Side-chain substitutions in a minibinder against an N-acyltransferase superfamily protein

The target was an N-acyltransferase superfamily protein from unclassified Melnykvirinae.

Target sequence: MILGPYLREPRSPVVLGESGVAALADATYDPRVHMGILTPEEYAERAYRLVSGIDRCEVYLTDPGANIIGAVVMTRIDDIHYGEVAAPVTLMLIPRVRNDRDTLRRVREMIELAVKALGCRYYYTVKHTAPGVQMHRLREVQHG

Starting binder sequence: MKLILLRADGTRIPKEMDARLFFDEKERFHYFHYDGKDHRAYAKKEQGKDRLAVVFDGGYLQVYEIVEN

A model of the two together, with the target as the first chain:
Amino acid sequence: MILGPYLREPRSPVVLGESGVAALADATYDPRVHMGILTPEEYAERAYRLVSGIDRCEVYLTDPGANIIGAVVMTRIDDIHYGEVAAPVTLMLIPRVRNDRDTLRRVREMIELAVKALGCRYYYTVKHTAPGVQMHRLREVQHG
Amino acid sequence: MKLILLRADGTRIPKEMDARLFFDEKERFHYFHYDGKDHRAYAKKEQGKDRLAVVFDGGYLQVYEIVEN
Repeated sequence: MILGPYLREPRSPVVLGESGVAALADATYDPRVHMGILTPEEYAERAYRLVSGIDRCEVYLTDPGANIIGAVVMTRIDDIHYGEVAAPVTLMLIPRVRNDRDTLRRVREMIELAVKALGCRYYYTVKHTAPGVQMHRLREVQHG
Repeated sequence: MKLILLRADGTRIPKEMDARLFFDEKERFHYFHYDGKDHRAYAKKEQGKDRLAVVFDGGYLQVYEIVEN
């Protein structure tokens, strides 16, 4: 089940709360992504501080038991090449569902829901292709 | 202690449960004891409420409000 979108102003609390962000960061920490630069504790603290400090849209993914298994946070940026673009602040999925086809489809739905709530026509998706390497792709919201 | 399950947005799900929260002095970390297992937990007072987020096996989480009895 998708919960949201939640538009949040800078300094407004993250919807999941400080405890929930810490737990989600704990559950989703990936040593390959972080490359040992941040500990799990540093990641959790940084995640809450940075997300709560910006204009953003938060969307959450739950299973039928109300278990939280993922989150998407998107922000609006002023891109020098494309103008206003929605960009991911973070995408968190618990390890068990990261490669699940149905989950990835729902994540795309969550992203586009957030992009629409931010009032953007265009957005980035980000994929880690190798340690320290990210591929960014510009996409347009599908009108339906 | 009594807990109320919360949706991600903090709305209450009409389901109460009993569980035990303890602090491990050696690891300096809270654990949620339920159904014979200890789970990592994050307890914070947030906006006047006592919140508890618990990480279960498989990495999923639930968020609770602690209500006093």

All structures and all changes in binding described here were computed predictions, not measurements.

Step 1. The p.Tyr42Phe/p.Glu46Lys variant was predicted to bind worse than the starting design and was dropped. On binder strand 5, Tyr42 had hydrogen-bonded to target Asp26, and Glu46 to target Ser19 and the backbone of Glu18 and Ser19. The variant could not be placed reliably on the target. Phenylalanine lacks the bonding hydroxyl and lysine cannot accept hydrogen bonds as glutamate does, so either substitution might have been responsible.

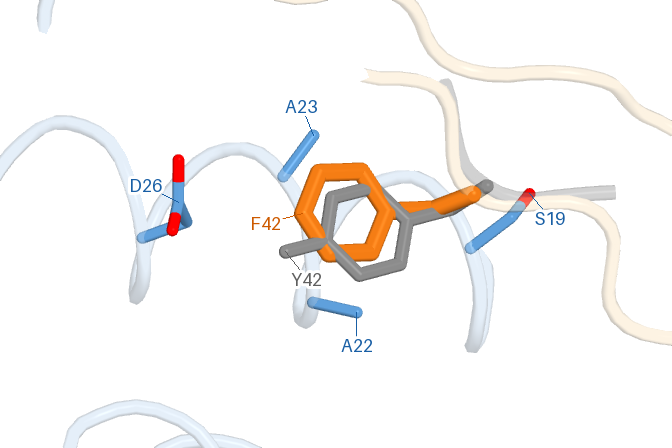
The p.Tyr42Phe substitution, with the old side chain in gray, the new one in orange, and target Ser19, Ala22, Ala23 and Asp26 in blue. Only one of the repeated predictions is pictured each time, with dashes for its possible hydrogen bonds; a bond that most other predictions lack is treated as absent in the text.

Step 2. Scoring p.Tyr42Trp suggested essentially unchanged binding, so the starting design remained the current lead. Tryptophan covered the same helical patch of the target (Ser19, Ala22, Ala23 and Asp26) without the hydrogen bond to Asp26. That bond appeared dispensable, at least with a large aromatic ring in place.

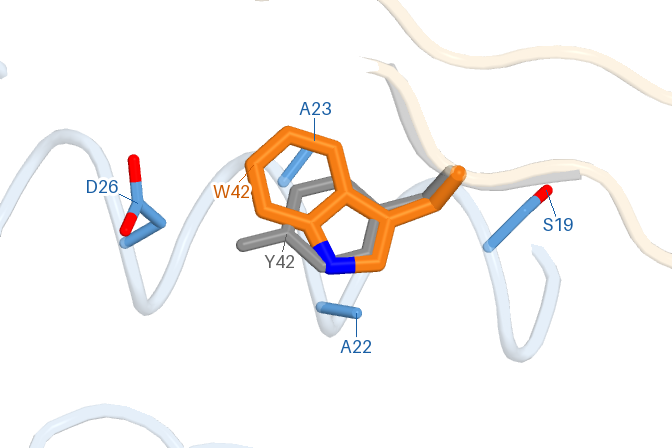
The p.Tyr42Trp substitution beside target Ser19, Ala22, Ala23 and Asp26.

Step 3. Consider p.Tyr60Phe, on binder strand 7, which tended to leave predicted binding alone and was not kept. Either ring rested against target Asn67, suggesting that the tyrosine hydroxyl contributed little in this design.

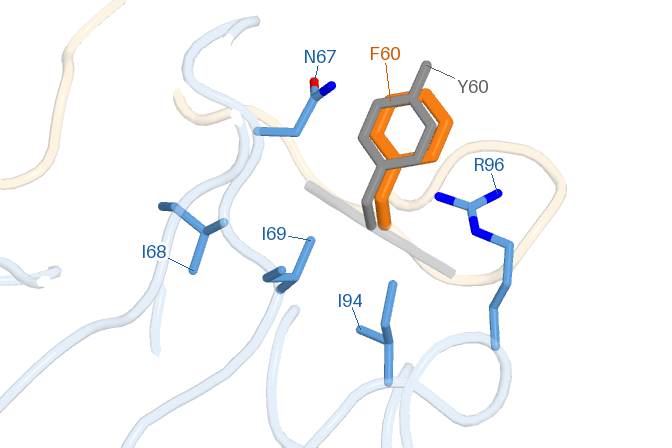
Binder p.Tyr60Phe with target Asn67, Ile68, Ile69, Ile94 and Arg96.

Step 4. The p.Gln62His variant showed neither gain nor loss in predicted binding and was set aside. Like glutamine, histidine at this strand 7 position lay against target Asn67 and hydrogen-bonded to it, so one polar group seemed able to stand in for the other. A new hydrogen bond from binder Tyr60 to target Arg96 brought no evident benefit.

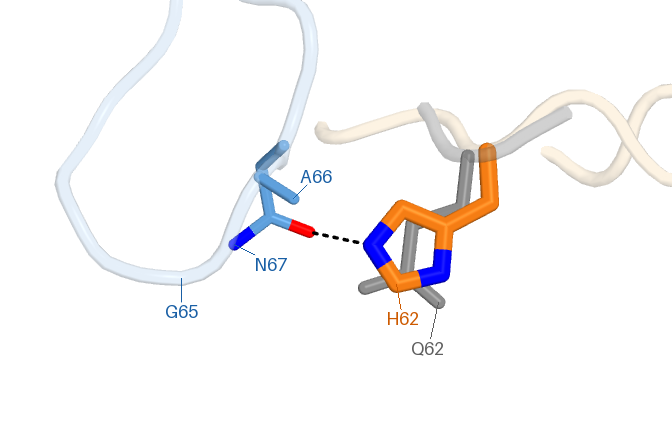
The p.Gln62His substitution near target Gly65, Ala66 and Asn67.

Step 5. Scoring p.Leu5Arg suggested better binding, and this variant became the current lead. Leucine on binder strand 1 had only grazed target Ala66. Arginine lay against that residue and hydrogen-bonded to target Asn67 and the backbone of Gly65 and Ala66. Its length and hydrogen-bond donors probably let it engage a stretch of the target that leucine hardly reached.

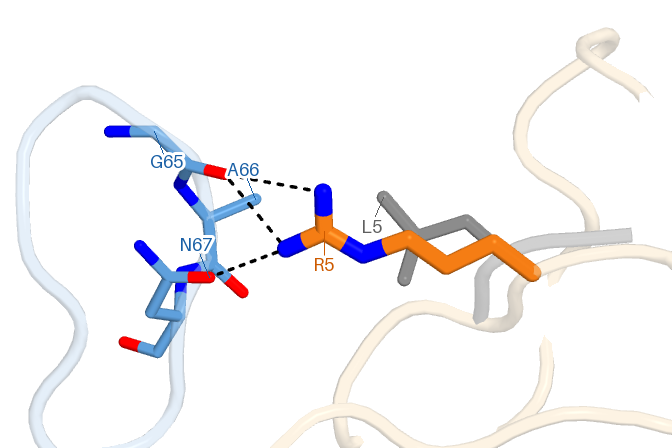
The p.Leu5Arg substitution with target Gly65, Ala66 and Asn67.

Step 6. Consider p.Ala8Pro, which tended to worsen predicted binding and was not adopted. Alanine in this binder loop had contacted target Ile68, whereas proline also reached target Leu3 and Tyr60. The broader contact did not explain the decline. Proline restricts the backbone, which may have been unfavorable in the loop as it then stood.

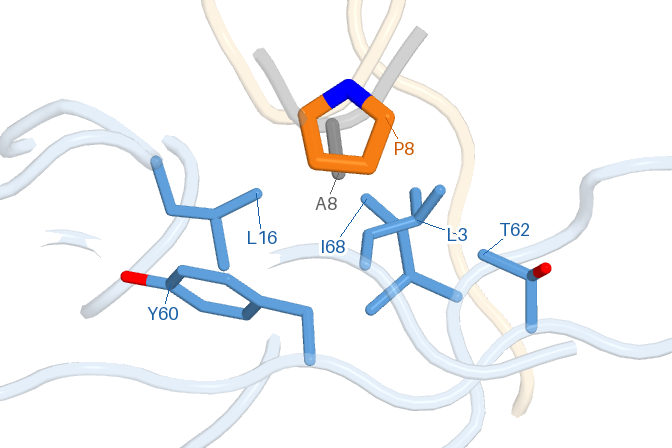
The p.Ala8Pro substitution among target Leu3, Leu16, Tyr60, Thr62 and Ile68.

Step 7. The p.Ala8Ser variant was predicted to bind far worse and was discarded. No dependable model of the complex emerged, so the serine's contacts were unknown. Because alanine had sat against target Ile68, one plausible reading was that a hydroxyl was poorly tolerated on this hydrophobic surface, where it would have to shed water.

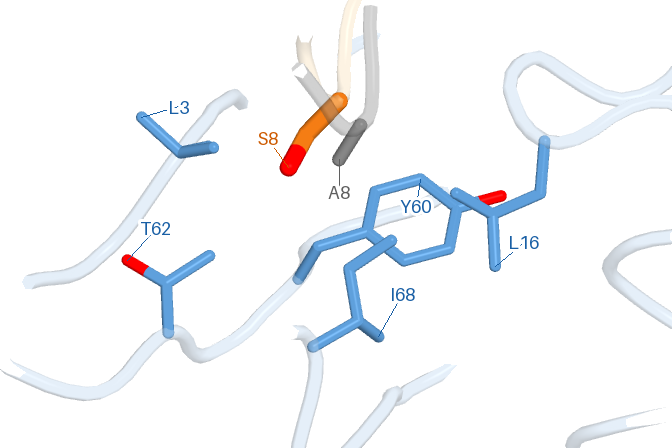
The p.Ala8Ser substitution among target Leu3, Leu16, Tyr60, Thr62 and Ile68.

Step 8. Scoring p.Arg7Leu/p.Arg51Ile suggested better binding, and both substitutions joined Arg5 in the current lead. On strand 1, Arg7 had made no consistent contact, while leucine settled against target Ala66. On strand 6, Arg51 had skimmed target Val15, Leu16, Gly17 and Ser19, while isoleucine brushed only Ser19. Elsewhere, binder Leu61 gained contact with target Gly20, and the losses included binder Ala8's packing with target Ile68 and binder Arg5's with target Ala66. New hydrophobic contact or reduced positive charge could have helped, but neither substitution was tested alone.

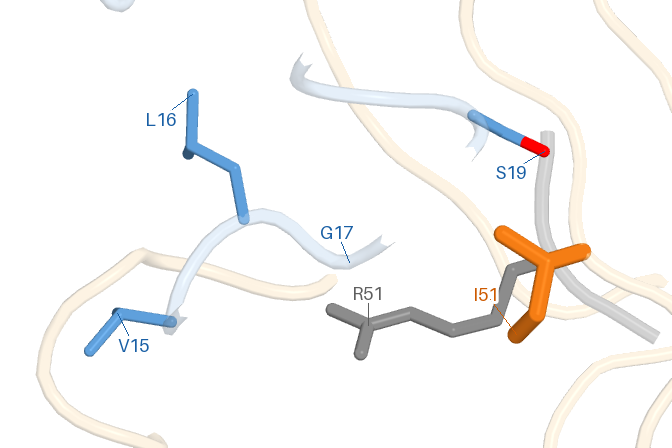
The p.Arg51Ile substitution beside target Val15, Leu16, Gly17 and Ser19.

Step 9. Consider p.Val55Asn, on strand 6, which left predicted binding about where it was and was not carried forward. Valine had touched target Ala23 and Ala27; asparagine kept only Ala23 and hydrogen-bonded to its backbone. Binder Gly58 and Gly59 gained hydrogen bonds to target Arg96, while binder Leu61 lost its backbone bond with target Ile68. These changes may have offset one another.

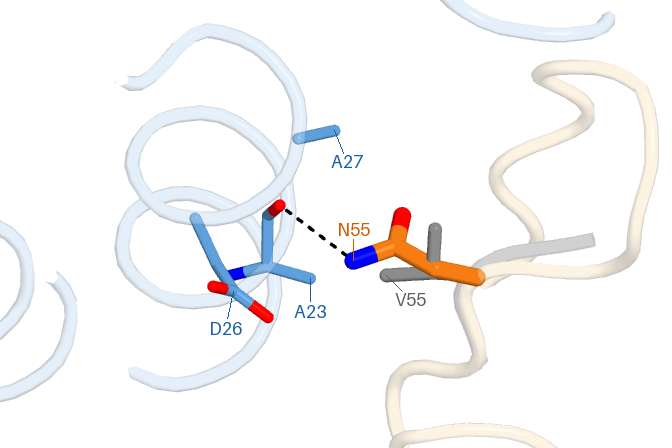
The p.Val55Asn substitution with target Ala23, Asp26 and Ala27.

Step 10. The p.Leu61Ser variant was modelled to bind about as well as the current lead, which stayed in place. Leucine on strand 7 had contacted target Gly20, Ala23, Leu24 and Ile68 and shared a backbone hydrogen bond with Ile68. Serine made only glancing contacts. The structures did not explain why so much could be lost at so little cost.

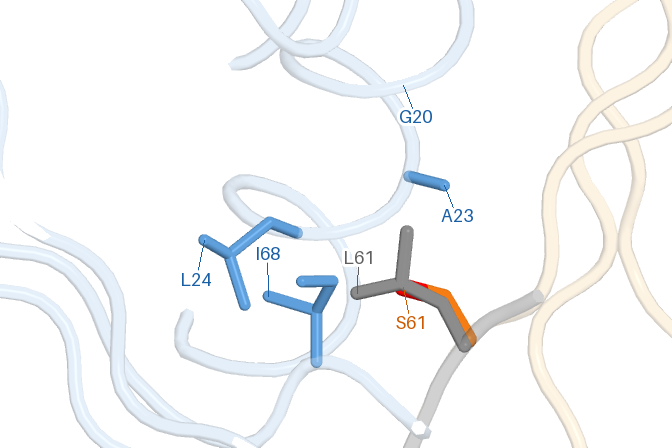
The p.Leu61Ser substitution near target Gly20, Ala23, Leu24 and Ile68.

Step 11. Scoring p.Ala53Val suggested poorer binding, so alanine was retained. This strand 6 residue had rested on target Ser19. Valine also reached target Gly20 and Ala23, but binder Leu61 lost touch with Gly20, and binder Arg40 lost its salt bridge to target Glu41. A branched side chain probably crowded a place where the binder's sheet ran close to the target helix.

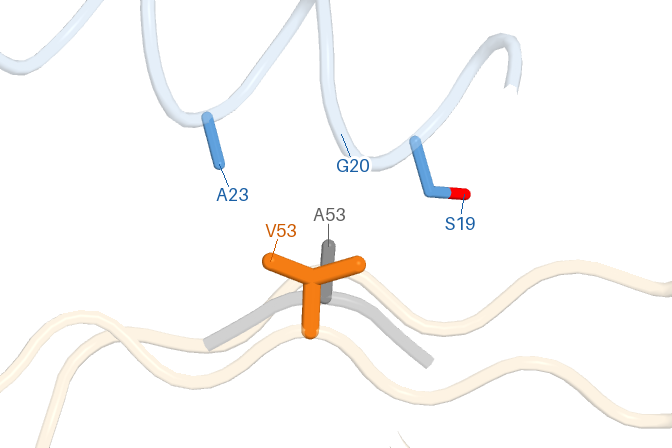
The p.Ala53Val substitution beside target Ser19, Gly20 and Ala23.

Step 12. Consider p.Lys44Arg/p.Glu46Arg, which worsened predicted binding greatly and was dropped. Both residues lay on strand 5. Arg44 preserved lysine's salt bridge with target Glu18, but Arg46 touched only target Pro13, giving up glutamate's hydrogen bonds to Glu18 and Ser19. Those residues begin a target helix, where exposed backbone NH groups generally welcome a carboxylate. Losing that match was the likelier cause, although the pair did not isolate it.

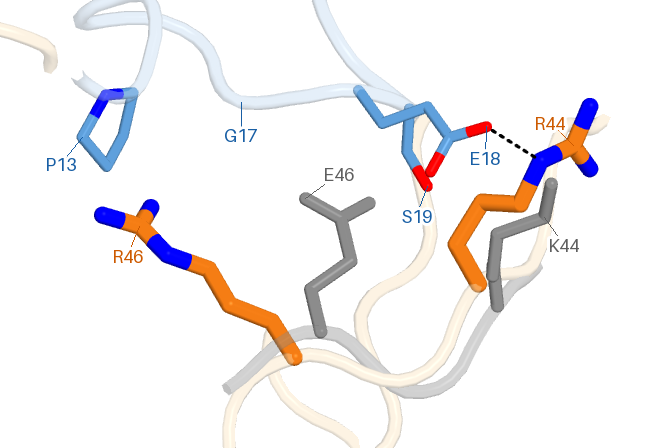
The p.Lys44Arg/p.Glu46Arg substitutions with target Pro13, Gly17, Glu18 and Ser19.

Step 13. The p.Gln62Ser variant came out about level in predicted binding and was not kept. The shorter serine scarcely reached target Asn67 and lost glutamine's hydrogen bond to it. Binder Leu61 also lost its backbone bond with target Ile68, while binder Tyr60 engaged target Arg96 and binder Val55 met target Asp26. Either the lost bonds mattered little or the new contacts compensated.

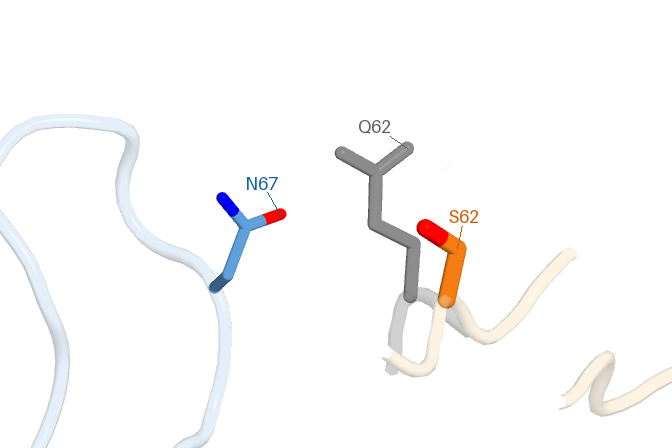
The p.Gln62Ser substitution next to target Asn67.

Step 14. Scoring p.Tyr42Ala suggested far poorer binding, and tyrosine stayed. Alanine still touched target Ser19 but gave up Ala22, Ala23 and Asp26, including the hydrogen bond. Binder Arg40 also lost its salt bridge to target Glu41. Since tryptophan had been tolerated without the hydrogen bond, the broad aromatic surface over the helix was probably what mattered most.

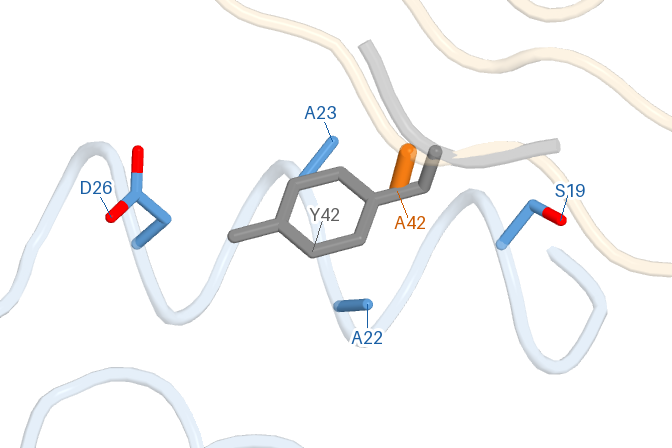
The p.Tyr42Ala substitution beside target Ser19, Ala22, Ala23 and Asp26.

Step 15. Consider p.Ala8Pro again, which this time improved predicted binding and entered the current lead. Ala8 now only brushed target Leu3, Tyr6, Val15 and Ile68, whereas proline nestled against target Leu3, Tyr60 and Ile68. Its partners were the same as in step 6, but the binder had since acquired Leu7 and Ile51. Proline may have restored packing that alanine had lost, or fitted the loop better beside Leu7. The value of the substitution thus depended on the rest of the sequence.

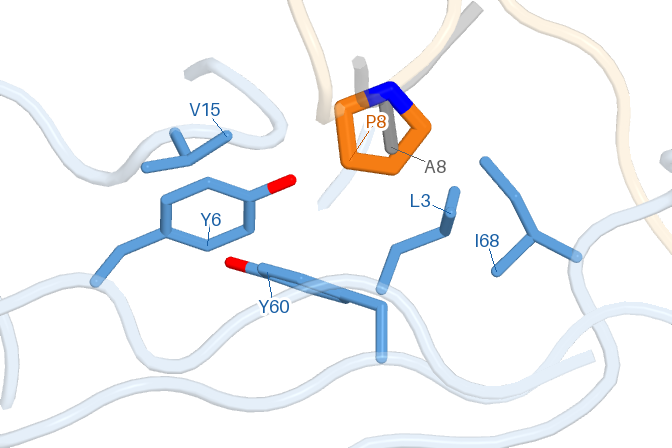
The p.Ala8Pro substitution among target Leu3, Tyr6, Val15, Tyr60 and Ile68.

Step 16. The p.Leu61Val variant was a keeper, predicted to bind better than the current lead. Valine held on to target Ala23 and Leu24 and the backbone bond with Ile68, though it no longer packed against Gly20 or Ile68. Binder Tyr60 gained contact with target Ile69 and Ile94, binder Arg40 regained its salt bridge to target Glu41, and binder Arg5 lost its hydrogen bond to target Asn67. Serine had brought no gain here, so smaller size alone seemed insufficient; valine's hydrophobicity and preference for strands may have helped seat strand 7.

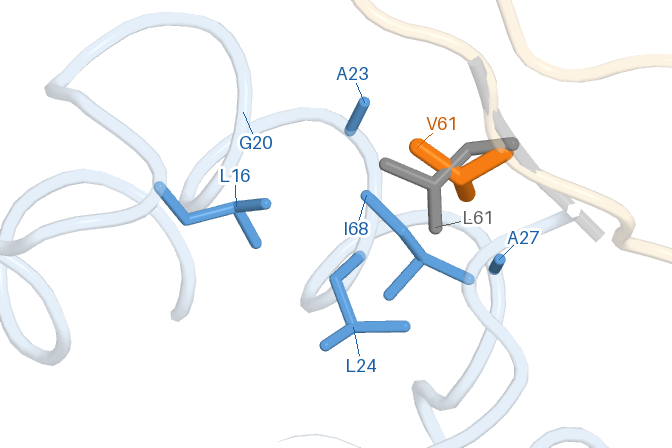
The p.Leu61Val substitution with target Leu16, Gly20, Ala23, Leu24, Ala27 and Ile68.

Step 17. Scoring p.Arg5Leu suggested better binding, and the starting residue returned to the current lead. Leucine gave up arginine's hydrogen bonds to the backbone of target Gly65 and Ala66 and only grazed Ala66. However, binder Gln62 now bonded to the Gly65 backbone and lay against target Asn67, and binder Pro8 reached target Tyr6. Arginine had helped in step 5, but in this altered interface Gln62 could apparently take over part of its role.

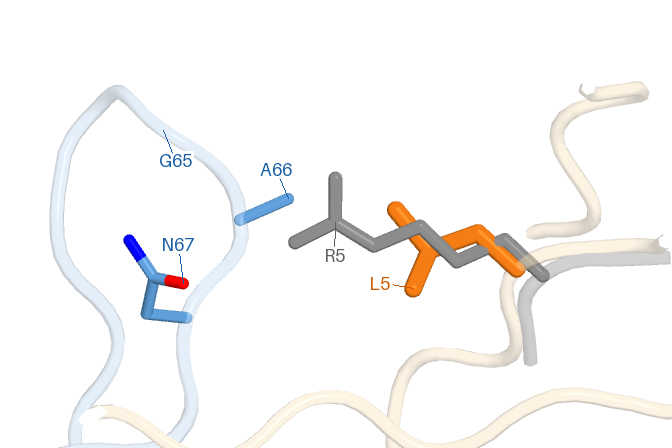
The p.Arg5Leu substitution near target Gly65, Ala66 and Asn67.

Step 18. Consider p.Val61Ile, which made little difference to predicted binding, so valine remained. Isoleucine kept the contacts with target Ala23, Leu24 and Ile68 and added Ala27. Meanwhile, binder Val55 lost contact with that same Ala27, and binder Val63 with target Leu16. The extra carbon seemed merely to redistribute packing among neighbors.

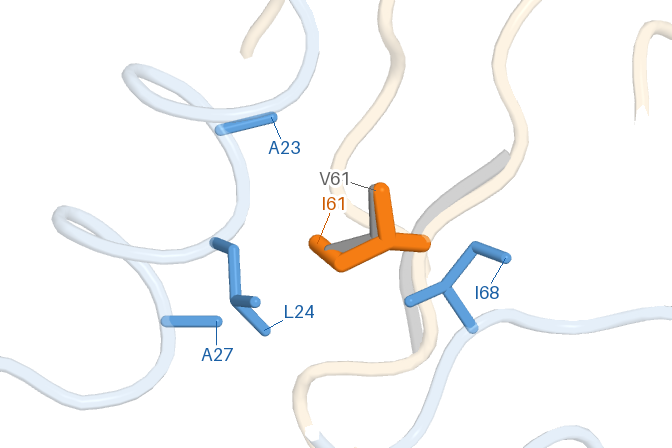
The p.Val61Ile substitution beside target Ala23, Leu24, Ala27 and Ile68.

The best design overall was the one from step 17. It differed from the start by p.Arg7Leu/p.Ala8Pro/p.Arg51Ile/p.Leu61Val and was predicted to bind far better, with a confidently modelled interface.

Final binder sequence: MKLILLLPDGTRIPKEMDARLFFDEKERFHYFHYDGKDHRAYAKKEQGKDILAVVFDGGYVQVYEIVEN

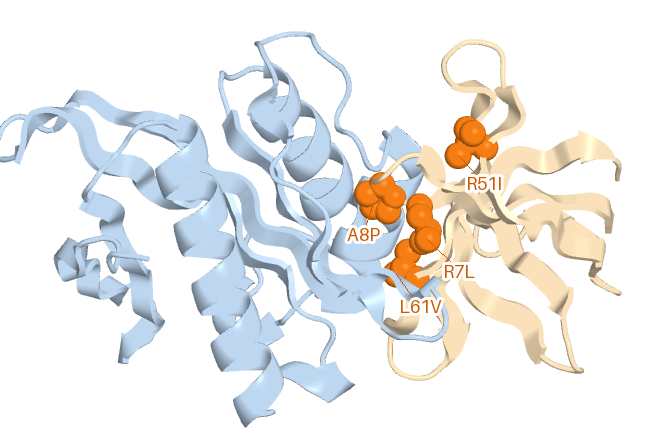
The whole final complex, with the target in pale blue, the binder in pale orange, and the side chains that differ from the start as orange spheres.

Taken together, the predictions favored a binder that covered the target helix from Glu18 to Ala27. On the binder, that meant a large aromatic residue at position 42, tyrosine or tryptophan, and a small one, alanine, at 53. The best design also kept Glu46 to accept hydrogen bonds at the start of the helix, although that position was only ever changed alongside another. Its Lys44 paired with target Glu18 and its Arg40 with target Asp26 and Glu41, but the need for these positive charges was not tested.

Around target Ile68, the predictions favored compact hydrophobic side chains: valine or isoleucine at binder position 61, and proline at 8 once Leu7 and Ile51 were present. Position 5 depended on context, with arginine preferred early and leucine in the final setting, while binder positions 55, 60 and 62 tolerated the replacements tried. The predictions argued against removing the ring at 42, enlarging 53 to valine, placing serine at 8, and making either paired substitution that put a positive charge at 46.